User: The target is the bacterial N-acyl homoserine lactonase AhlK, and the binder is a 74-residue minibinder.

Target: IRYVVLSHLHSDHTGAIGRFPHATHVVQRQEYEYAFAPDWFTSGAYCRRDFDRPQLNWLFLNGLSDDHYDLYGDGTLQCIFTPGHSPGHQSFLIRLPGGTNFTLAIDAAYTLAHYHEKALPGLMTSATDVAQSVRKLRQLTERYHAVFIPGRD

Starting binder: REVVIERYRFRTPDLAIVEAPRDRLARRYGRLAELAAAAGSRLRVEIDSTIVRDPRTGLFTATFDLILDIEPPN

Folding the sequences together gives this model.
């Protein structure tokens, strides 16, 4: 395992940190910084001990500057900045040879209109960002004729 | 080329409770694996699970990794 890619740092998503001590841990800087000092209403989603591991190999992406990051340099796996569920959440675009493509929302998109109307502030950081990130994923899915995989049933 | 994309951690005193989260995760990403296979795909999808009991507390920690193995283009 060369890479551990973290969609975000909520404690249900941090279990691989440190299990592969020589792997590069890839995370959005906006998520990493927020995780050390979250707002009081989101603090229960973060376990600092999971990610306060500066001795590990970290690659911090900057989704505010570069909306996409091509992990392998060949377009097959791209990290897509999709904030809202958390400030530095990222989703994924998989592009396979032969033209089969997937968009993996992770927690950026549930069944979007339904969950957006039922979302509680404690389950997301910014409703406006969630809406924008969902639109981004739809545009990518349409552009690449991709199969959309939502993060929840 | 193997990459860990998604990981769940779950702690419980009851090992039987761990099976349901594992099964839900497998169903969620099993569609990805099926579609990749049906397309003659260069993507393999694996959910790797590890369950460890803490001898001090008796709690089980279950960890589920979504591992993608993506073949490079030609």
């Amino acid at each position: 395992i060369r890479y551990v890619v973290l969609s975000h740092l909520h404690s249900d998503h941090t279990g691989a940190i440190g299990r592969f001590p020589h792997a590069t841990h890839v995370v959005q800087r906006q998520e990493y910084e927020y995780a050390f000092a979250p707002d009081w209403f989101t603090s229960g989603a973060y376990c600092r001990r999971d990610f306060d591991r500066p001795q590990l190999n970290w690659l911090f992406l900057n989704g505010l500057s570069d909306d996409h990051y091509d992990l392998y340099g060949d377009g097959t796996l791209q990290c897509i900045f999709t904030p809202g569920h958390s400030p530095g959440h990222q989703s994924f675009l998989i592009r396979l040879p032969g033209g089969t493509n997937f968009t993996l929302a992770i927690d950026a998109a549930y069944t979007l209109a339904h969950y957006h109307e039922k979302a509680l502030p404690g389950l997301m950081t910014s409703a406006t960002d969630v809406a924008q990130s969902v639109r981004k994923l739809r545009q990518l899915t349409e552009r690449y004729h991709a199969v959309f995989i939502p993060g929840r049933d | 080329r193997e990459v860990v994309i998604e990981r769940y951690r779950f702690r419980t005193p009851d090992l039987a409770i761990v099976e349901a989260p594992r099964d839900r995760l497998a169903r969620r990403y099993g569609r990805l694996a099926e579609l990749a296979a049906a397309a003659g795909s260069r993507l393999r999808v694996e959910i790797d699970s590890t369950i460890v009991r803490d001898p001090r507390t008796g709690l089980f920690t279950a960890t589920f990794d979504l591992i993608l193995d993506i073949e490079p283009p030609n």

How does this design sit on the target?

Advisor: All structures and binding changes here are computed predictions, not laboratory measurements. The binder's first strand runs along a target strand, with binder V4 making backbone hydrogen bonds to target Y3 and V5, then continues past the target loop holding D12 and H13. The binder's helix lays L32 and L35 against a hydrophobic patch around target F102. Salt bridges join binder R1, R9 and D65 to target D74, D50 and R19, respectively.

User: Binder E6 hydrogen-bonds to target H13 and touches I106, while binder L32 rests on target F102 and L104. Suppose E6D/L32M were introduced. What would happen to binding?

Advisor: It would likely improve, making this mutant the current lead. D6 keeps target I106 but loses the hydrogen bond. M32 keeps both partners and adds target I149, and binder R28 gains contact with target R152. Flexible methionine may fill the patch better, though either change could be responsible.

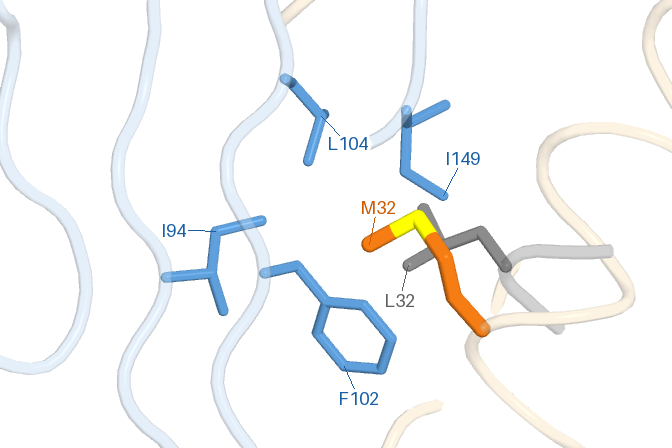
L32M beside target I94, F102, L104 and I149, with the old side chain gray, the new one orange and target residues blue. In every panel, a dashed line is a polar contact in that particular model; the text counts only contacts that most of the models share.

User: Binder R1 lies against target Y72, forms its salt bridge with D74 and hydrogen-bonds to T76. Binder P72 only grazes target D74 and P97. Is predicted binding enhanced by R1V/P72M?

Advisor: No, greatly diminished. V1 retains only target Y72. M72 reaches target T76, while binder P73 loses T76 and binder I70 trades L77 for it. Both the lost polar bonds and the removal of a loop-stiffening proline could contribute.

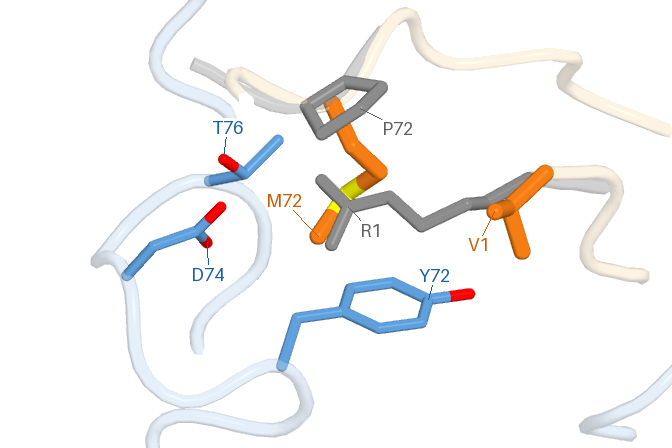
R1V and P72M with target Y72, D74 and T76.

User: Binder I5 sits against target L77 and F92, and binder R24 has no lasting target contact. Does I5L/R24Q weaken or strengthen binding?

Advisor: Neither; it's predicted to hold steady, so the current lead stays. L5 meets the same partners, as suits a similar hydrophobic side chain, and Q24 also stays clear of the target.

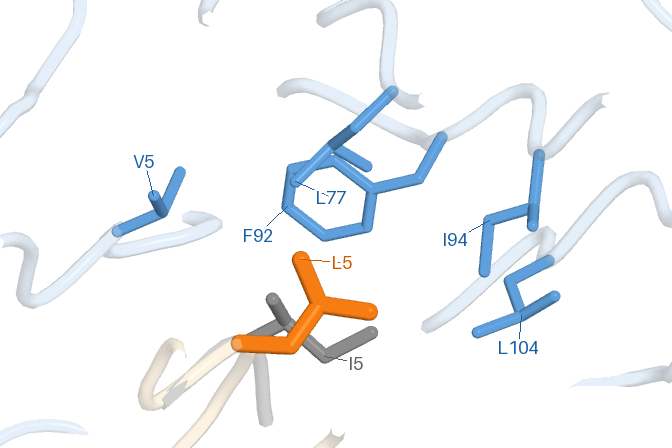
I5L among target V5, L77, F92, I94 and L104.

User: Binder T50 hydrogen-bonds to target R19, and R1 has its links to target Y72, D74 and T76. Is R1Q/T50I a weaker or stronger partner?

Advisor: Weaker, the prediction suggests. Q1 keeps only target Y72, and I50 touches R19 but cannot hydrogen-bond through its side chain. Polar bonds disappear at both sites, so the cost can't be assigned to one.

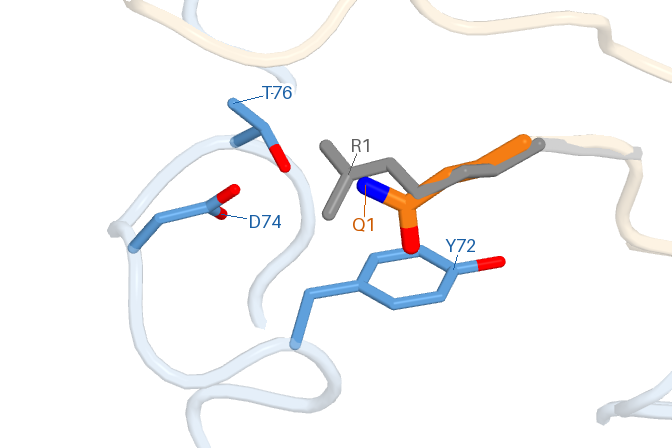
R1Q near target Y72, D74 and T76.

User: Binder E2 touches target I1, and binder A36 skims target L96, T100 and F102. Does E2R/A36M reduce the predicted affinity?

Advisor: Yes, it reduces it. R2 still touches target I1, and M36 presses on F102. However, binder Y29 loses target L104, and binder S41 loses a hydrogen bond to the backbone of target G98. The bulkier methionine may push the helix out of place, though it isn't tested alone.

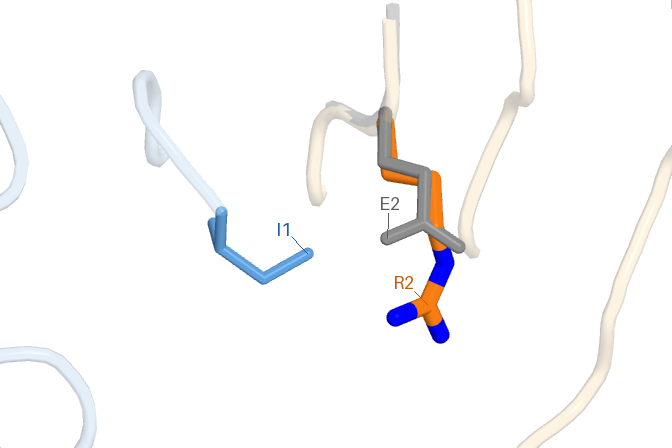
E2R next to target I1.

User: Binder Y8 only brushes target D12 and R152, while R1 engages target Y72, D74 and T76. Is binding worse or better with R1Q/Y8T?

Advisor: Much worse, as modelled. Q1 again loses the salt bridge and hydrogen bond, and T8 just grazes target D12. The drop exceeds that of R1Q/T50I, hinting that the tyrosine matters, although its sparse contacts don't explain why.

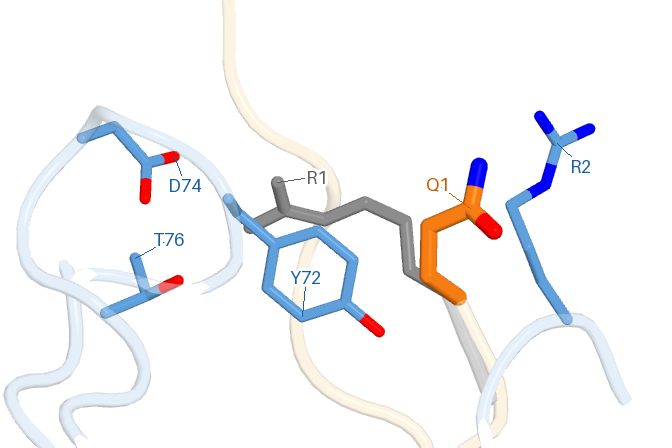
R1Q with target R2, Y72, D74 and T76.

User: Binder R7 lies along target H13, G15 and A16, hydrogen-bonding to H13 through its own backbone and also to the backbone of G15. What would R7H do to binding?

Advisor: Probably little at all. H7 keeps both hydrogen bonds and loses only the contact with target A16, so arginine's length and charge seem dispensable.

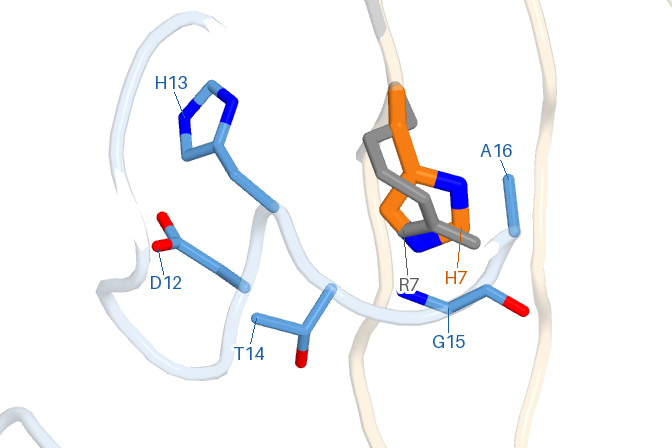
R7H beside target D12, H13, T14, G15 and A16.

User: Binder D6 touches target I106. Is binding enhanced by D6M?

Advisor: No, it's predicted to be essentially unaltered. M6 touches the same residue, and offering it a hydrophobic neighbor brings no evident benefit.

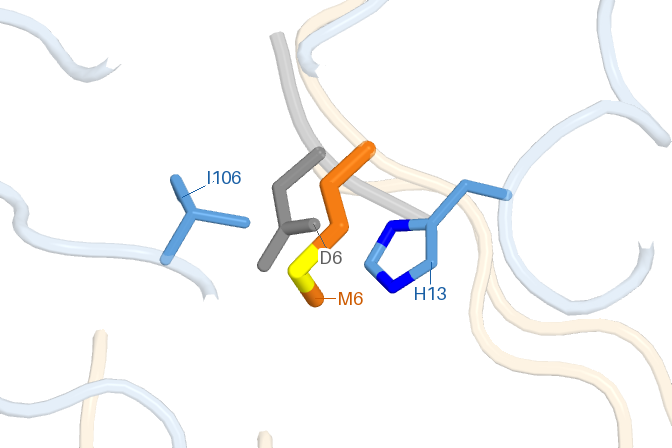
D6M with target H13 and I106.

User: The current lead still has R7 against target H13, G15 and A16. Does R7S weaken or strengthen binding?

Advisor: It strengthens predicted binding greatly, and this mutant becomes the current lead. S7 keeps the backbone hydrogen bond to target H13 and the contact with A16, but gives up G15. Elsewhere, binder I70 gains target T76, and binder D48 loses a salt bridge with target R19. The contacts don't readily explain the gain. A small side chain may let the strand settle more comfortably. Removing positive charge near target R19 could help too, but mostly neutral histidine brought no gain.

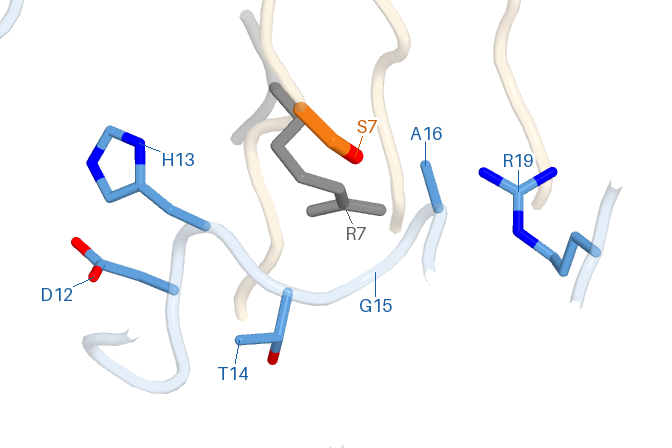
R7S with target D12, H13, T14, G15, A16 and R19.

User: Binder I5 now contacts target V5, L77 and F92, while T50 only skims target R19. Is I5V/T50D a weaker or stronger partner?

Advisor: Apparently neither, by prediction. Binder V5 only grazes those hydrophobic partners, though binder L68 gains target I94. Despite its opposite charge, D50 on the binder hardly engages target R19.

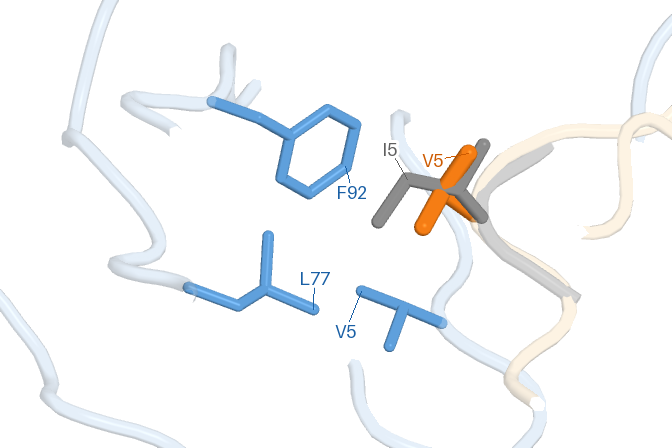
I5V facing target V5, L77 and F92.

User: Take I5V alone, shortening the side chain that meets target V5, L77 and F92. Does it reduce the affinity?

Advisor: No, it leaves the predicted affinity as is. The valine holds only target F92, and binder L68 again picks up target I94, which may compensate.

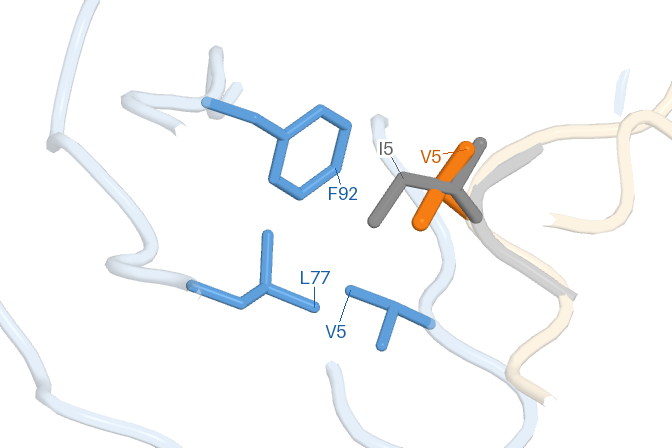
I5V alongside target V5, L77 and F92.

User: Binder D65 forms a salt bridge with target R19, and I5 has those same hydrophobic partners. Is binding worse or better with I5T/D65E?

Advisor: Far worse, in the prediction. T5 touches only target F92. E65 keeps the salt bridge and rests against target A16 and R19, while binder R28 loses a salt bridge with target D153. Since similarly sized valine is tolerated, burying threonine's hydroxyl in a hydrophobic site is a plausible cost, but the longer glutamate could also contribute.

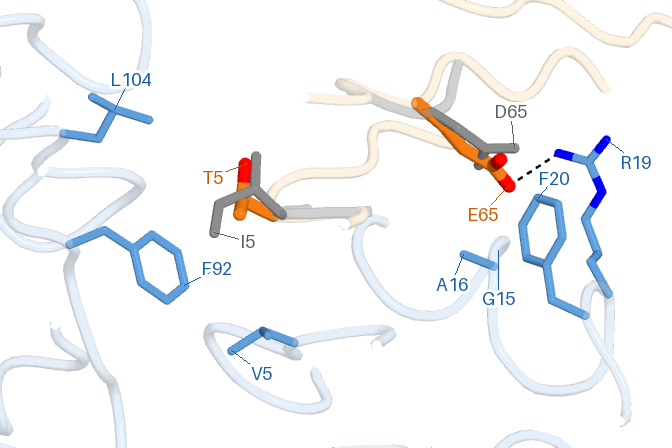
D65E and I5T with target V5, G15, A16, R19, F20, F92 and L104.

User: Starting again from I5 in that hydrophobic site and D65 paired with target R19, suppose I5V/D65N were introduced. What would happen?

Advisor: Binding would probably change little. The valine keeps target F92, and N65 gives up the salt bridge and touches target A16. Binder D48 pairs with R19 instead, and binder S7 gains a hydrogen bond to the backbone of target G15, perhaps offsetting the loss.

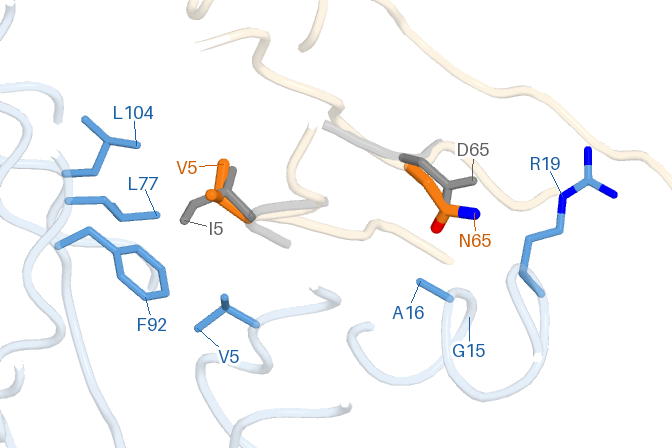
I5V and D65N with target V5, G15, A16, R19, L77, F92 and L104.

User: Binder Y8 now rests on target H13, and R1 still engages target Y72, D74 and T76. Is predicted binding enhanced by R1H/Y8Q?

Advisor: No, diminished. H1 touches target Y72 and T76 but makes a hydrogen bond to D74 in place of the salt bridge. Q8 leaves target H13 and only skims D12 and G151, and binder R28 loses its pairing with target D153. Losing the aromatic ring may matter, but both Y8 changes come with an R1 change.

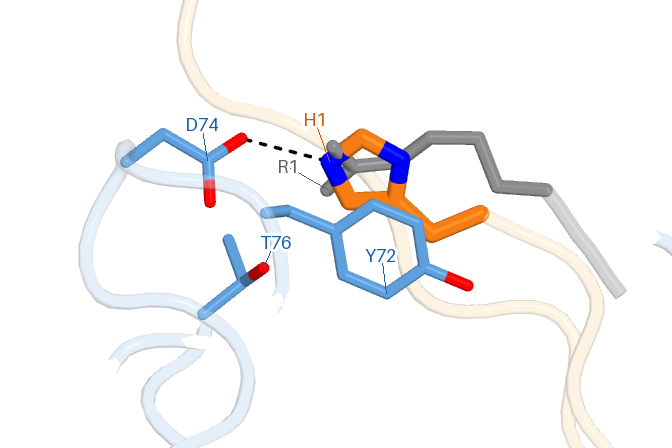
R1H by target Y72, D74 and T76.

User: Binder E2 touches target I1, and D65 pairs with target R19. Does E2R/D65N weaken or strengthen binding?

Advisor: Neither; the prediction is steady. R2 keeps target I1, N65 hydrogen-bonds to the backbone of target A16, and binder D48 again takes over R19. Tolerance of E2R here points toward A36M as the earlier problem, although the surrounding sequence differs.

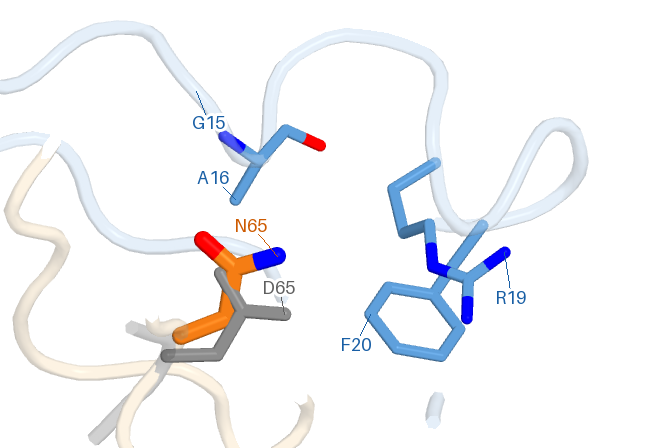
D65N with target G15, A16, R19 and F20.

User: Binder I17 has no lasting target contact, and binder T63 touches target G15. Is I17A/T63D a weaker or stronger partner?

Advisor: Stronger, it appears from the prediction, so it becomes the current lead. A17 stays away from the target, and D63 still touches G15. Binder D6 leaves target I106 and gains backbone hydrogen bonds with target V5 and S7, while binder R9 loses target T14 and G15. The strand seems to pair more fully. Extra negative charge near target R19 might help, though D63 forms no salt bridge, and neither change is isolated.

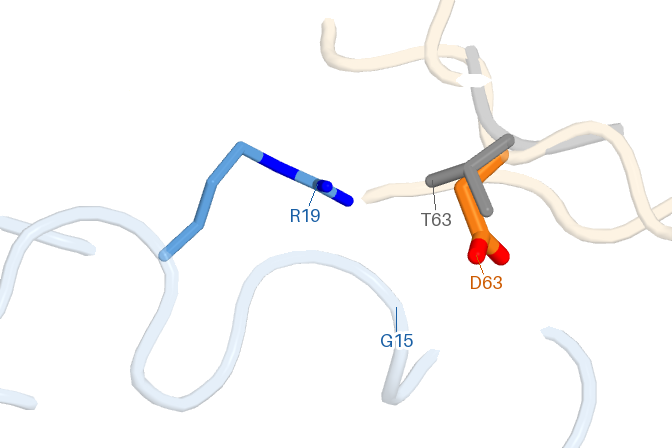
T63D near target G15 and R19.

User: In this lead, binder E2 touches target I1, and I5 meets target V5, L77 and F92. Does E2I/I5V reduce the affinity?

Advisor: No, the expected affinity stays as it is. I2 keeps target I1, and the valine keeps only F92. Position 2 seems fairly indifferent to side-chain chemistry.

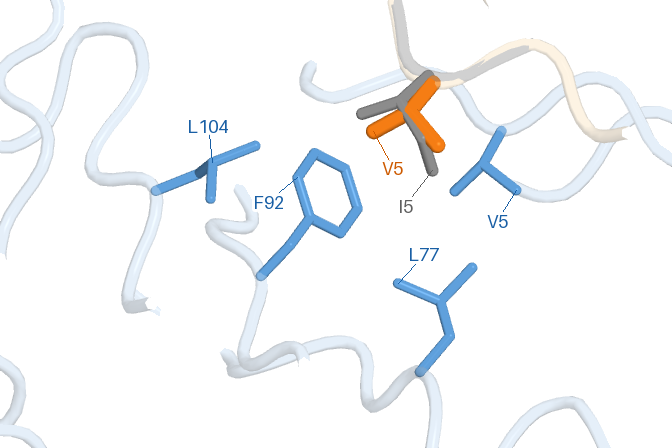
I5V among target V5, L77, F92 and L104.

User: Binder L35 lies on target F102 and V147, and R1 contacts target Y72, D74 and T76. Is binding worse or better with R1N/L35V?

Advisor: Neither; it's modelled as unchanged. N1 keeps only target Y72, V35 keeps only F102, and binder S41 loses its hydrogen bond to target G98. The contacts don't explain this tolerance. It suggests that R1's polar bonds aren't essential in this lead, and that the accompanying changes may have mattered in the earlier R1 mutants.

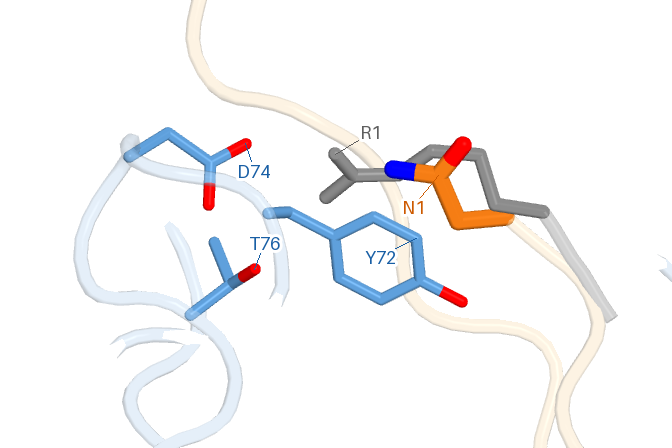
R1N with target Y72, D74 and T76.

User: Binder D65 still has its salt bridge with target R19. Suppose D65N were introduced alone. What would happen to binding?

Advisor: Probably very little. N65 touches target A16, and both the salt bridge and binder T50's hydrogen bond to R19 disappear. Those links appear to add little net benefit.

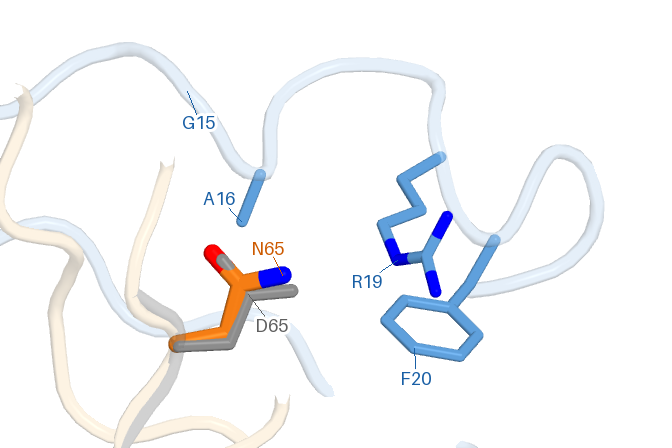
D65N beside target G15, A16, R19 and F20.

User: Which design is best overall, and what does this target want from a binder?

Advisor: The best carries E6D/R7S/I17A/L32M/T63D. It has a confidently modelled interface and is predicted to bind far better than the starting design.

Final binder: REVVIDSYRFRTPDLAAVEAPRDRLARRYGRMAELAAAAGSRLRVEIDSTIVRDPRTGLFTADFDLILDIEPPN

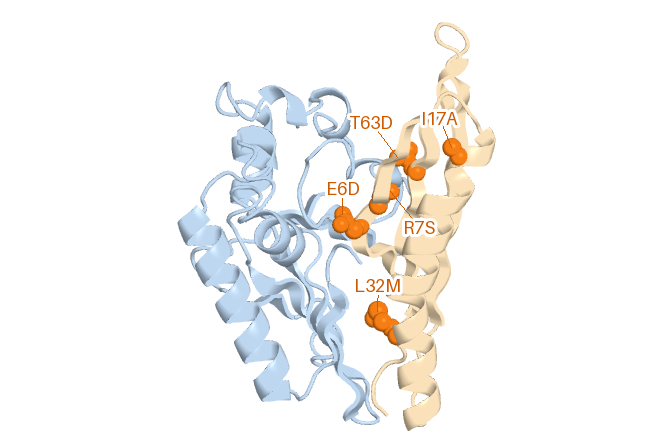
The whole final complex, with the target pale blue, the binder pale orange and side chains that differ from the start as orange spheres.

The predictions favor a binder strand that pairs with the target's backbone through positions 4 and 6, with hydrophobic side chains at 3 to 5. At position 5, facing target F92, isoleucine, leucine and valine all serve. The clearest preference is for a small serine at 7, beside target H13 and A16, over arginine or histidine.

They also favor a hydrophobic helix face, with M32 and L35 covering target F102, L104, V147 and I149, and with aspartate at 63 near target G15. Support for M32 and D63 comes only from paired changes. Binder R9 and R28 supply salt bridges to target D50 and D153, though neither is varied. Position 2 is permissive, and 65 accepts asparagine as well as aspartate.

Keeping R1, Y8 and P72 is the cautious choice, although R1 appears replaceable in at least one setting. The changes to be wary of are a polar residue at 5, extra bulk at 36, isoleucine at 50 and glutamate at 65, each seen only in a pair predicted to weaken binding.